The starting design was a 93-residue minibinder that laid its fourth helix along a helical surface of the target, a eukaryotic Suppressor of forked domain-containing protein. Every structure and every change in binding described here is a computational prediction, with no measurement behind it.

The starting binder read: PSEEEERERERRRRGEELFEEVLERYRRTEGDGIYGERRVREILELIKEFSDDEAEDIAIVAEERRGSEEGRLIALLALLILFLDIIFPELLQ

The target read: MFEGMLREYPKRTDLWSIYIDQEIRLGDEDVIRALFERAISLSLPPKKMKFLFKKYLEYEKSVGDEERIESVKRKAMEYVESTLT

Backbone model:
Amino acid sequence: MFEGMLREYPKRTDLWSIYIDQEIRLGDEDVIRALFERAISLSLPPKKMKFLFKKYLEYEKSVGDEERIESVKRKAMEYVESTLT
Amino acid sequence: PSEEEERERERRRRGEELFEEVLERYRRTEGDGIYGERRVREILELIKEFSDDEAEDIAIVAEERRGSEEGRLIALLALLILFLDIIFPELLQ
């Protein structure tokens, strides 16, 4: 199952993407957002993080509202700013 | 050495070359302090011509040189360019 694979290979964004797509098809927004938040908390290398943030942004554009969209943008900016500390 | 190891060495060498190019441009540009508008503009114009892979490679090299304010600025600008379509999509019009 994905949870076992991600416990063993947490930096594989292709696994994260497939798992997130599966949860999006199931439609539980709380589960989907929790999964995105887990993925971005790993602070992966920049291009992998860009992929995750872009996917999260596209999700919120389709389902969420302006406040949720802005929250994703703010989190992306926080990641960028973290390279300064 | 494996193909993967040689590819990684080449990426690192390229990232170091690009970082030095950006740093030289920064140092040659007259400006008021580290964050002078002319210096920031010159660096942004240079980095935006790079691919996403090159911008990431620069950010990685600059991150390793965080002990300097110049390195931190270059890392920030490279990452901002890389994430521009997410953070500030309105600037791409």

At the centre, the binder's Phe83 sat among the target's Met49, Lys50, Phe53, Tyr79 and Val80, flanked by leucines and isoleucines from the same helix. Around this hydrophobic patch, the binder's Asp52, Asp53 and Asp85 formed salt bridges with the target's Lys47, Lys50 and Lys54. Replacements were made in the binder, and each variant was compared with the baseline, the best design up to that point.

The first variant, E63R, scored above the starting design. Glu63, in helix 3, had only grazed the target's Thr83, whereas arginine rested against it and hydrogen-bonded to its backbone. Arginine's greater reach and ability to donate hydrogen bonds probably explained the gain, which came although the binder's Leu80 lost touch with the target's Val80. This became the baseline.

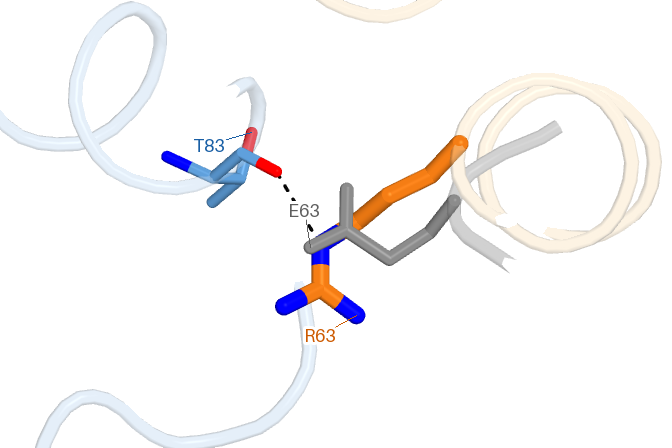
E63R is shown beside the target's Thr83, with the old side chain gray, the new one orange and the target blue. These views use one predicted model apiece and draw its polar contacts as dashes; the text follows the consensus of the predictions, so the two can differ.

E56Y scored below the baseline and was dropped. Glu56, also in helix 3, had lain against the target's Pro46 and Lys47 and hydrogen-bonded to the backbone of Lys47. Tyrosine kept the packing but lost that bond, and a few contacts elsewhere went too. A carboxylate is well suited to accepting a hydrogen bond from a backbone amide, and the ring apparently could not substitute.

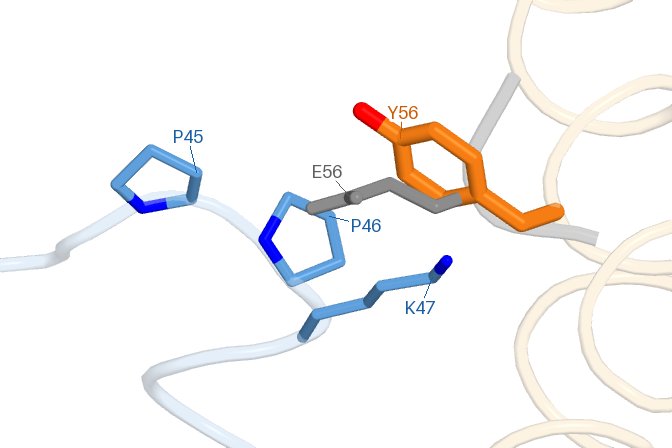
E56Y is shown with the target's Pro45, Pro46 and Lys47.

Next came G15A+I87L, which scored above the baseline and was kept. Position 15, in helix 1, had no lasting target contact, and Leu87 touched the target's Ala76 and Met77 just as isoleucine had. Two contacts elsewhere were lost, so the interface offered no clear explanation. Both new residues favor helices more than the old ones, which may have steadied the binder.

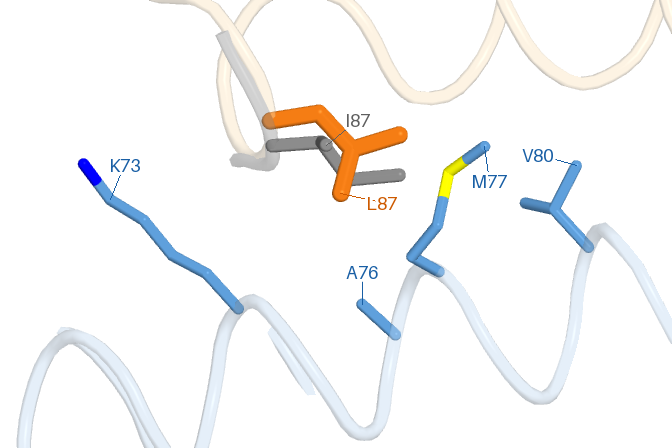
I87L is shown with the target's Lys73, Ala76, Met77 and Val80.

With V40L, the design scored below the baseline. Neither valine nor leucine at this helix 2 position held any contact with the target, so the contacts left the drop unexplained. Valine stayed.

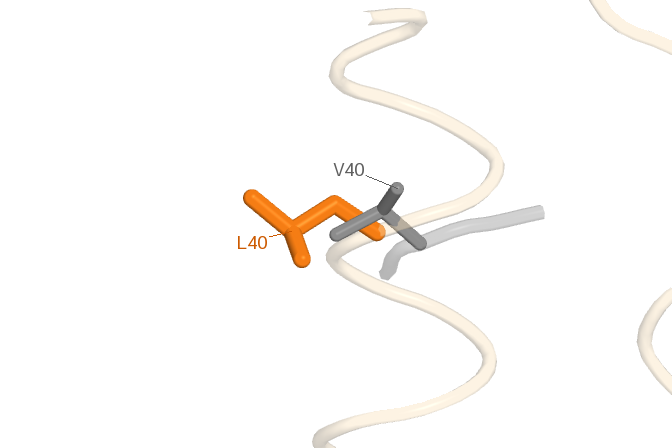
V40L is shown with no target residue near enough to draw.

E56D+L82E scored far below the baseline. Aspartate, one carbon shorter than glutamate, no longer held on to the target's Pro46 and Lys47. In helix 4, Leu82 had nestled against the target's Pro46, Lys47 and Lys50. Glutamate there kept the backbone hydrogen bond to Lys50 and formed a salt bridge with Lys47, but gave up the packing, while the binder's Asp52 and Asp53 lost their own bridges. One new charge pair seemed a poor trade for all this, and both replacements were discarded.

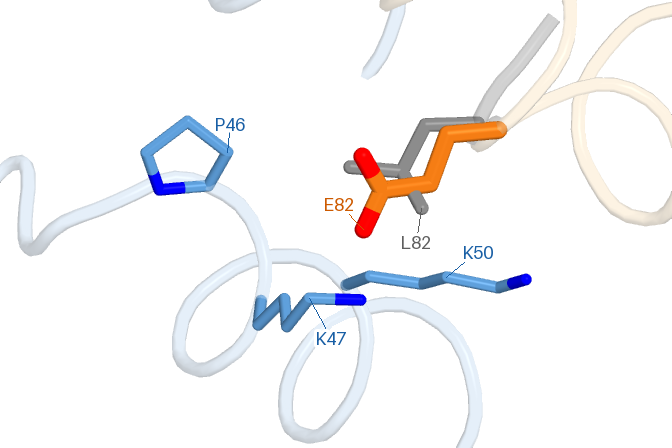
L82E is shown with the target's Pro46, Lys47 and Lys50.

The combination V40R+R72K+L76I+I86L also scored far below the baseline. Arg40 made no lasting target contact, and Lys72 and Ile76 both lay against the target's Leu84. Position 86 traded the target's Lys50 for Leu57. Nearby, the binder's Asp85 lost its bridge to Lys54, and its Leu87 moved from the target's Ala76 and Met77 to Lys73. The end of helix 4 may have been unseated, but no single replacement could be blamed, and none was kept.

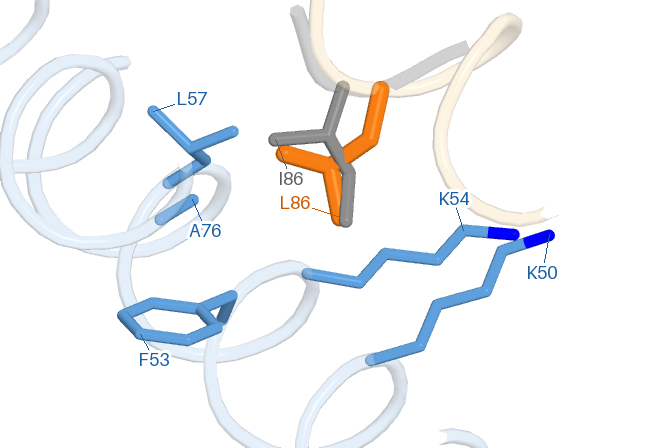
I86L is shown with the target's Lys50, Phe53, Lys54, Leu57 and Ala76.

A75T+L82Y scored far below the baseline too. This variant could not be placed reliably on the target, so there were no new contacts to interpret. Ala75, in helix 4, had had no persistent target contact. Tyrosine may have been too bulky for Leu82's place beside the target's Pro46, Lys47 and Lys50, though threonine could also have disturbed the helix.

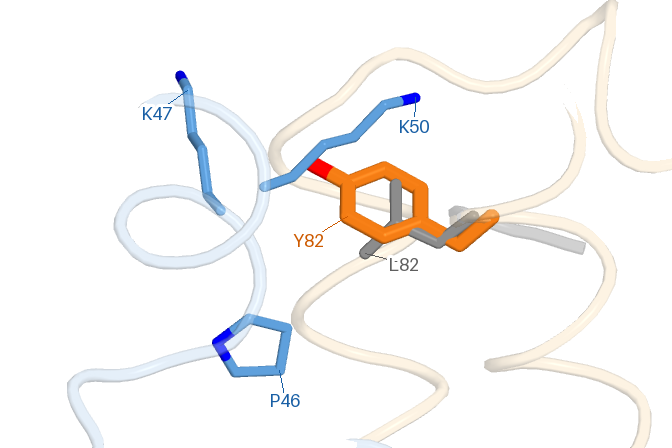
L82Y is shown with the target's Pro46, Lys47 and Lys50.

V40L+I47S scored above the baseline and replaced it. Both binder positions lay in helix 2, without lasting target contacts, yet the interface changed. The binder's Tyr35, in a loop, now rested on the target's Met77 and hydrogen-bonded to Glu81, and its Leu76 reached the target's Val80. Meanwhile, the binder's Arg63 and Leu80 lost packing on the target's Thr83 and Met77, respectively. Since V40L alone had scored below the same baseline, the gain probably needed Ser47, alone or in partnership, perhaps through repacking within the binder.

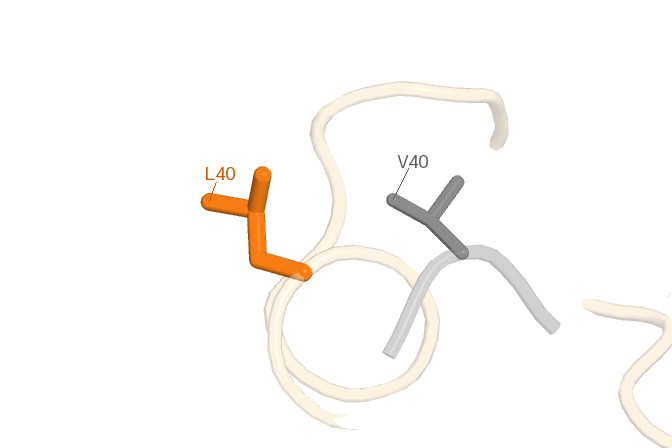
V40L is shown with the old binder overlaid on the new pose and no target residue close enough to appear.

For A75I+L82V, the result was far below the baseline. Ile75 leaned on the target's Thr83, which alanine had by now been brushing. Val82 kept its contacts with the target's Lys50 but no longer reached Pro46 or Lys47. Lost packing was a plausible cause, as was putting two beta-branched residues into a helix, and the pair was set aside.

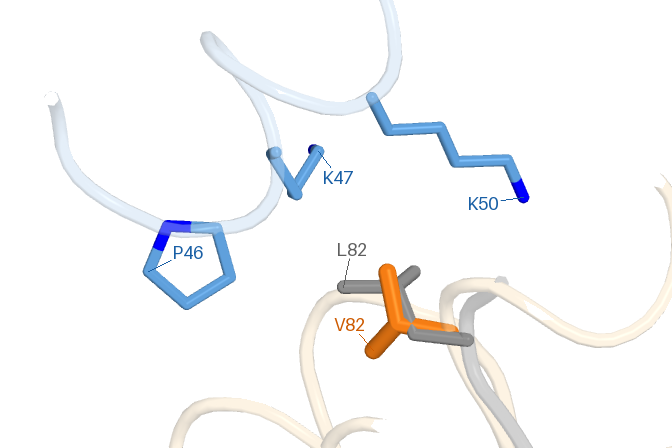
L82V is shown with the target's Pro46, Lys47 and Lys50.

L80K+P89A likewise scored far below the baseline. Leu80, in helix 4, had covered the target's Val80, while lysine made no lasting contact. Ala89, in the tail, gave up proline's light touch on the target's Lys73. The binder's Glu90 gained a salt bridge to that lysine, but its Tyr35 lost both target partners. A charge at 80 probably suited this hydrophobic spot poorly, although its effect was not isolated.

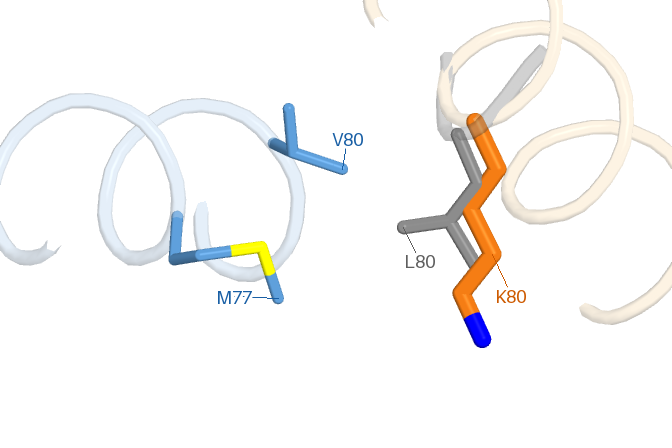
L80K is shown with the target's Met77 and Val80.

D53E+E56R+L80M+F88L scored far below the baseline and was discarded. Positions 53 and 56 both let go of the target's Lys47, and the binder's Asp52 lost its hold on Lys47 and Lys50. Met80 only skimmed the target's Val80, and Leu88 lacked the contact phenylalanine had made with the target's Met77. Arginine facing a lysine-rich edge might have been repelled, but packing had been lost as well.

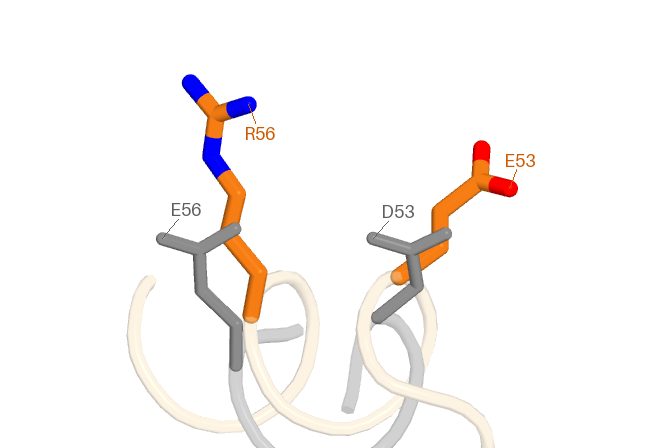
E56R and D53E are shown with the old binder overlaid on the new pose and no target residue near enough to draw.

P1S+E10R+E21V+L84F scored above the baseline, and all four were carried forward. None of these positions, at the N terminus and in helices 1 and 4, had a lasting target contact before or after. The binder's Pro89 regained the target's Lys73, and its Phe83 lost the target's Ala76. These small shifts did not explain the gain, which may have arisen within the binder's own fold.

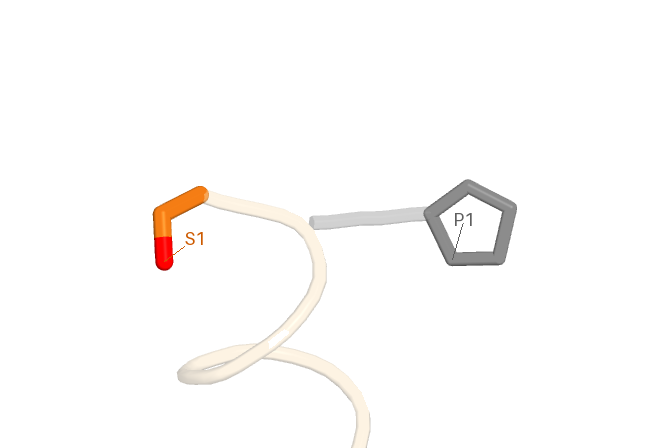
P1S is shown with the old binder overlaid on the new pose and no target residue within drawing range.

Against that baseline, E56V+L80R+I86M+P89L scored far below. Val56 lost the backbone hydrogen bond and hardly met the target's Lys47. Arg80 left the target's Val80 for a salt bridge with Glu81. Met86 touched the target's Phe53 and Lys54 but lost Lys50 and Leu57, and Leu89 released Lys73. The binder's Glu90 bridged to Lys73 as its Asp85 lost Lys54. Once more, new salt bridges seemed unable to make up for lost packing and hydrogen bonding.

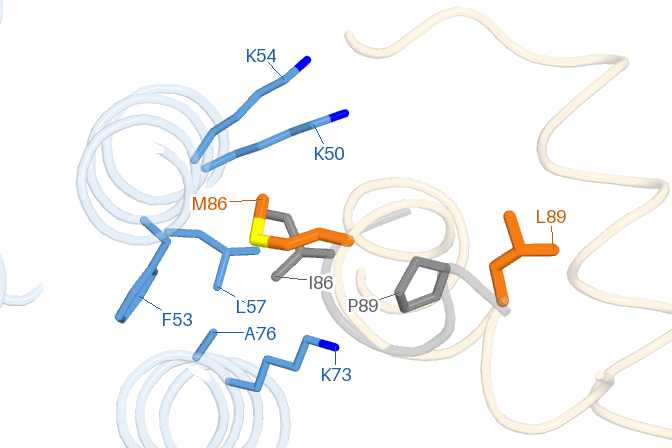
I86M and P89L are shown with the target's Lys50, Phe53, Lys54, Leu57, Lys73 and Ala76.

The single replacement Y35V scored below the baseline. Tyrosine had offered a ring to the target's Met77 and a hydrogen bond to Glu81. Valine, short and nonpolar, did neither, and the binder's Leu76 also slipped off Glu81. The loop therefore appeared to contribute to predicted binding, and Tyr35 stayed.

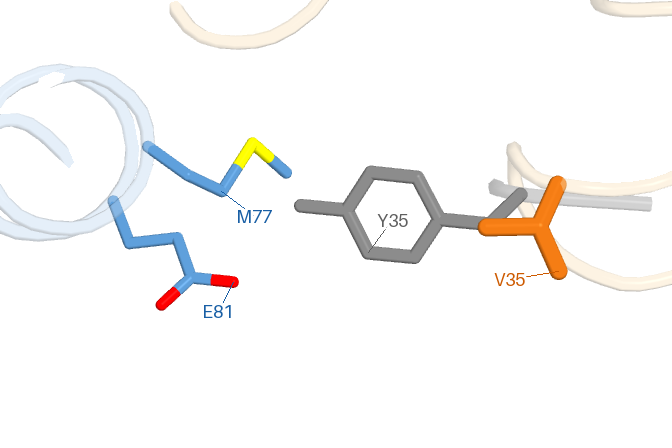
Y35V is shown with the target's Met77 and Glu81.

D53A+L80H also scored below the baseline. Alanine gave up the salt bridge and most of the contact with the target's Lys47, while His80 still rested on the target's Val80. Either the stripped-down side chain at 53 or the more polar one at 80 could have been responsible, and neither was kept.

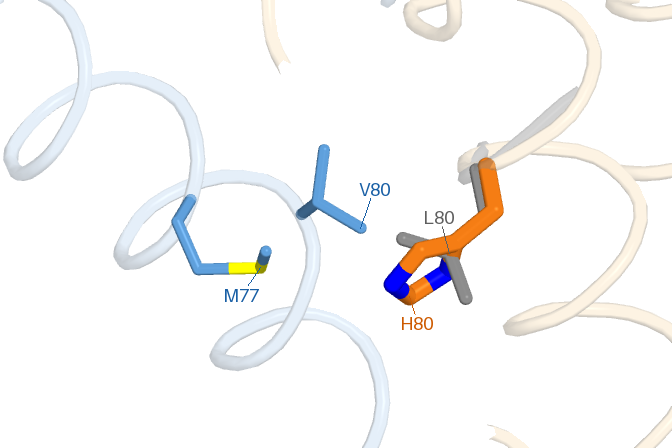
L80H is shown with the target's Met77 and Val80.

D53N scored level with the baseline, which stayed in place. Asparagine kept the packing on the target's Lys47 and exchanged the salt bridge for a hydrogen bond. This suggested that a polar side chain of aspartate's size was enough here, even without a charge.

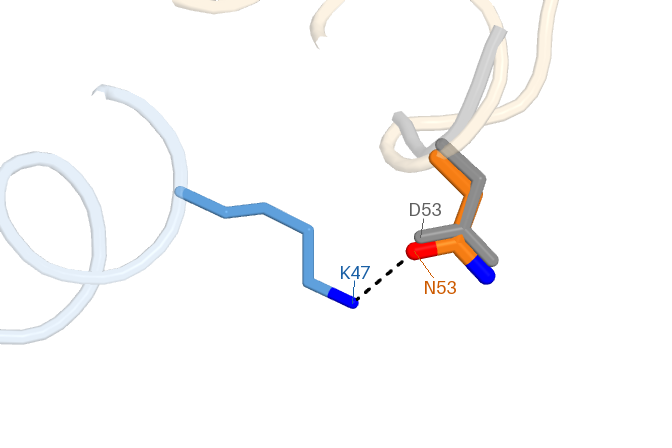
D53N is shown with the target's Lys47.

The best design overall thus carried P1S+E10R+G15A+E21V+V40L+I47S+E63R+L84F+I87L. It scored far above the start, and its interface was predicted with confidence.

Its sequence read: SSEEEERERRRRRRAEELFEVVLERYRRTEGDGIYGERRLREILELSKEFSDDEAEDIAIVARERRGSEEGRLIALLALLILFFDILFPELLQ

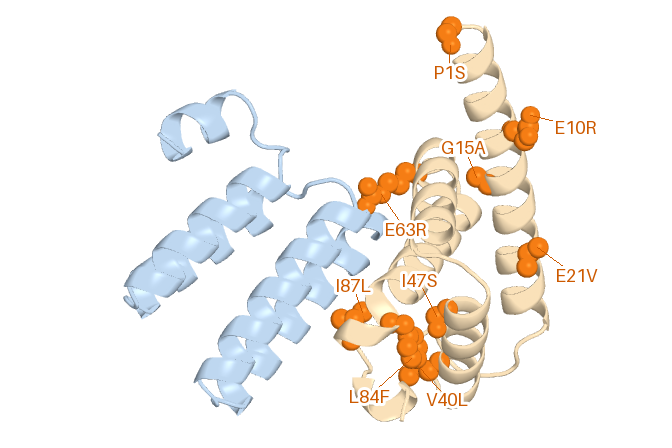
The final complex is shown with the target pale blue, the binder pale orange and side chains that differ from the start as orange spheres.

For this target, the predictions favored a hydrophobic helix face bordered by polar contacts. The binder's Phe83 filled the centre, with Leu76, Leu79 and Leu80 over the target's Val80, Leu82 against Pro46, Lys47 and Lys50, Ile86 against Lys50, Lys54 and Leu57, and Leu87 on Ala76 and Met77. Phe83 and Leu79 were never varied, so their importance was inferred from contacts alone.

At the border, the predictions favored glutamate at binder position 56, reaching the target's Lys47 backbone, and tyrosine at 35, spanning Met77 and Glu81. Position 53 took aspartate or asparagine, while Asp52 and Asp85, also untested, paired with target lysines. Arginine at 63 helped when introduced, though its contacts did not persist, and the other gains came largely from positions off the interface. The changes to avoid were shortening Glu56 or making it aromatic or positive, removing Tyr35, and exchanging Leu80 or Leu82, especially for a charged residue, though those leucines were only ever replaced alongside other positions.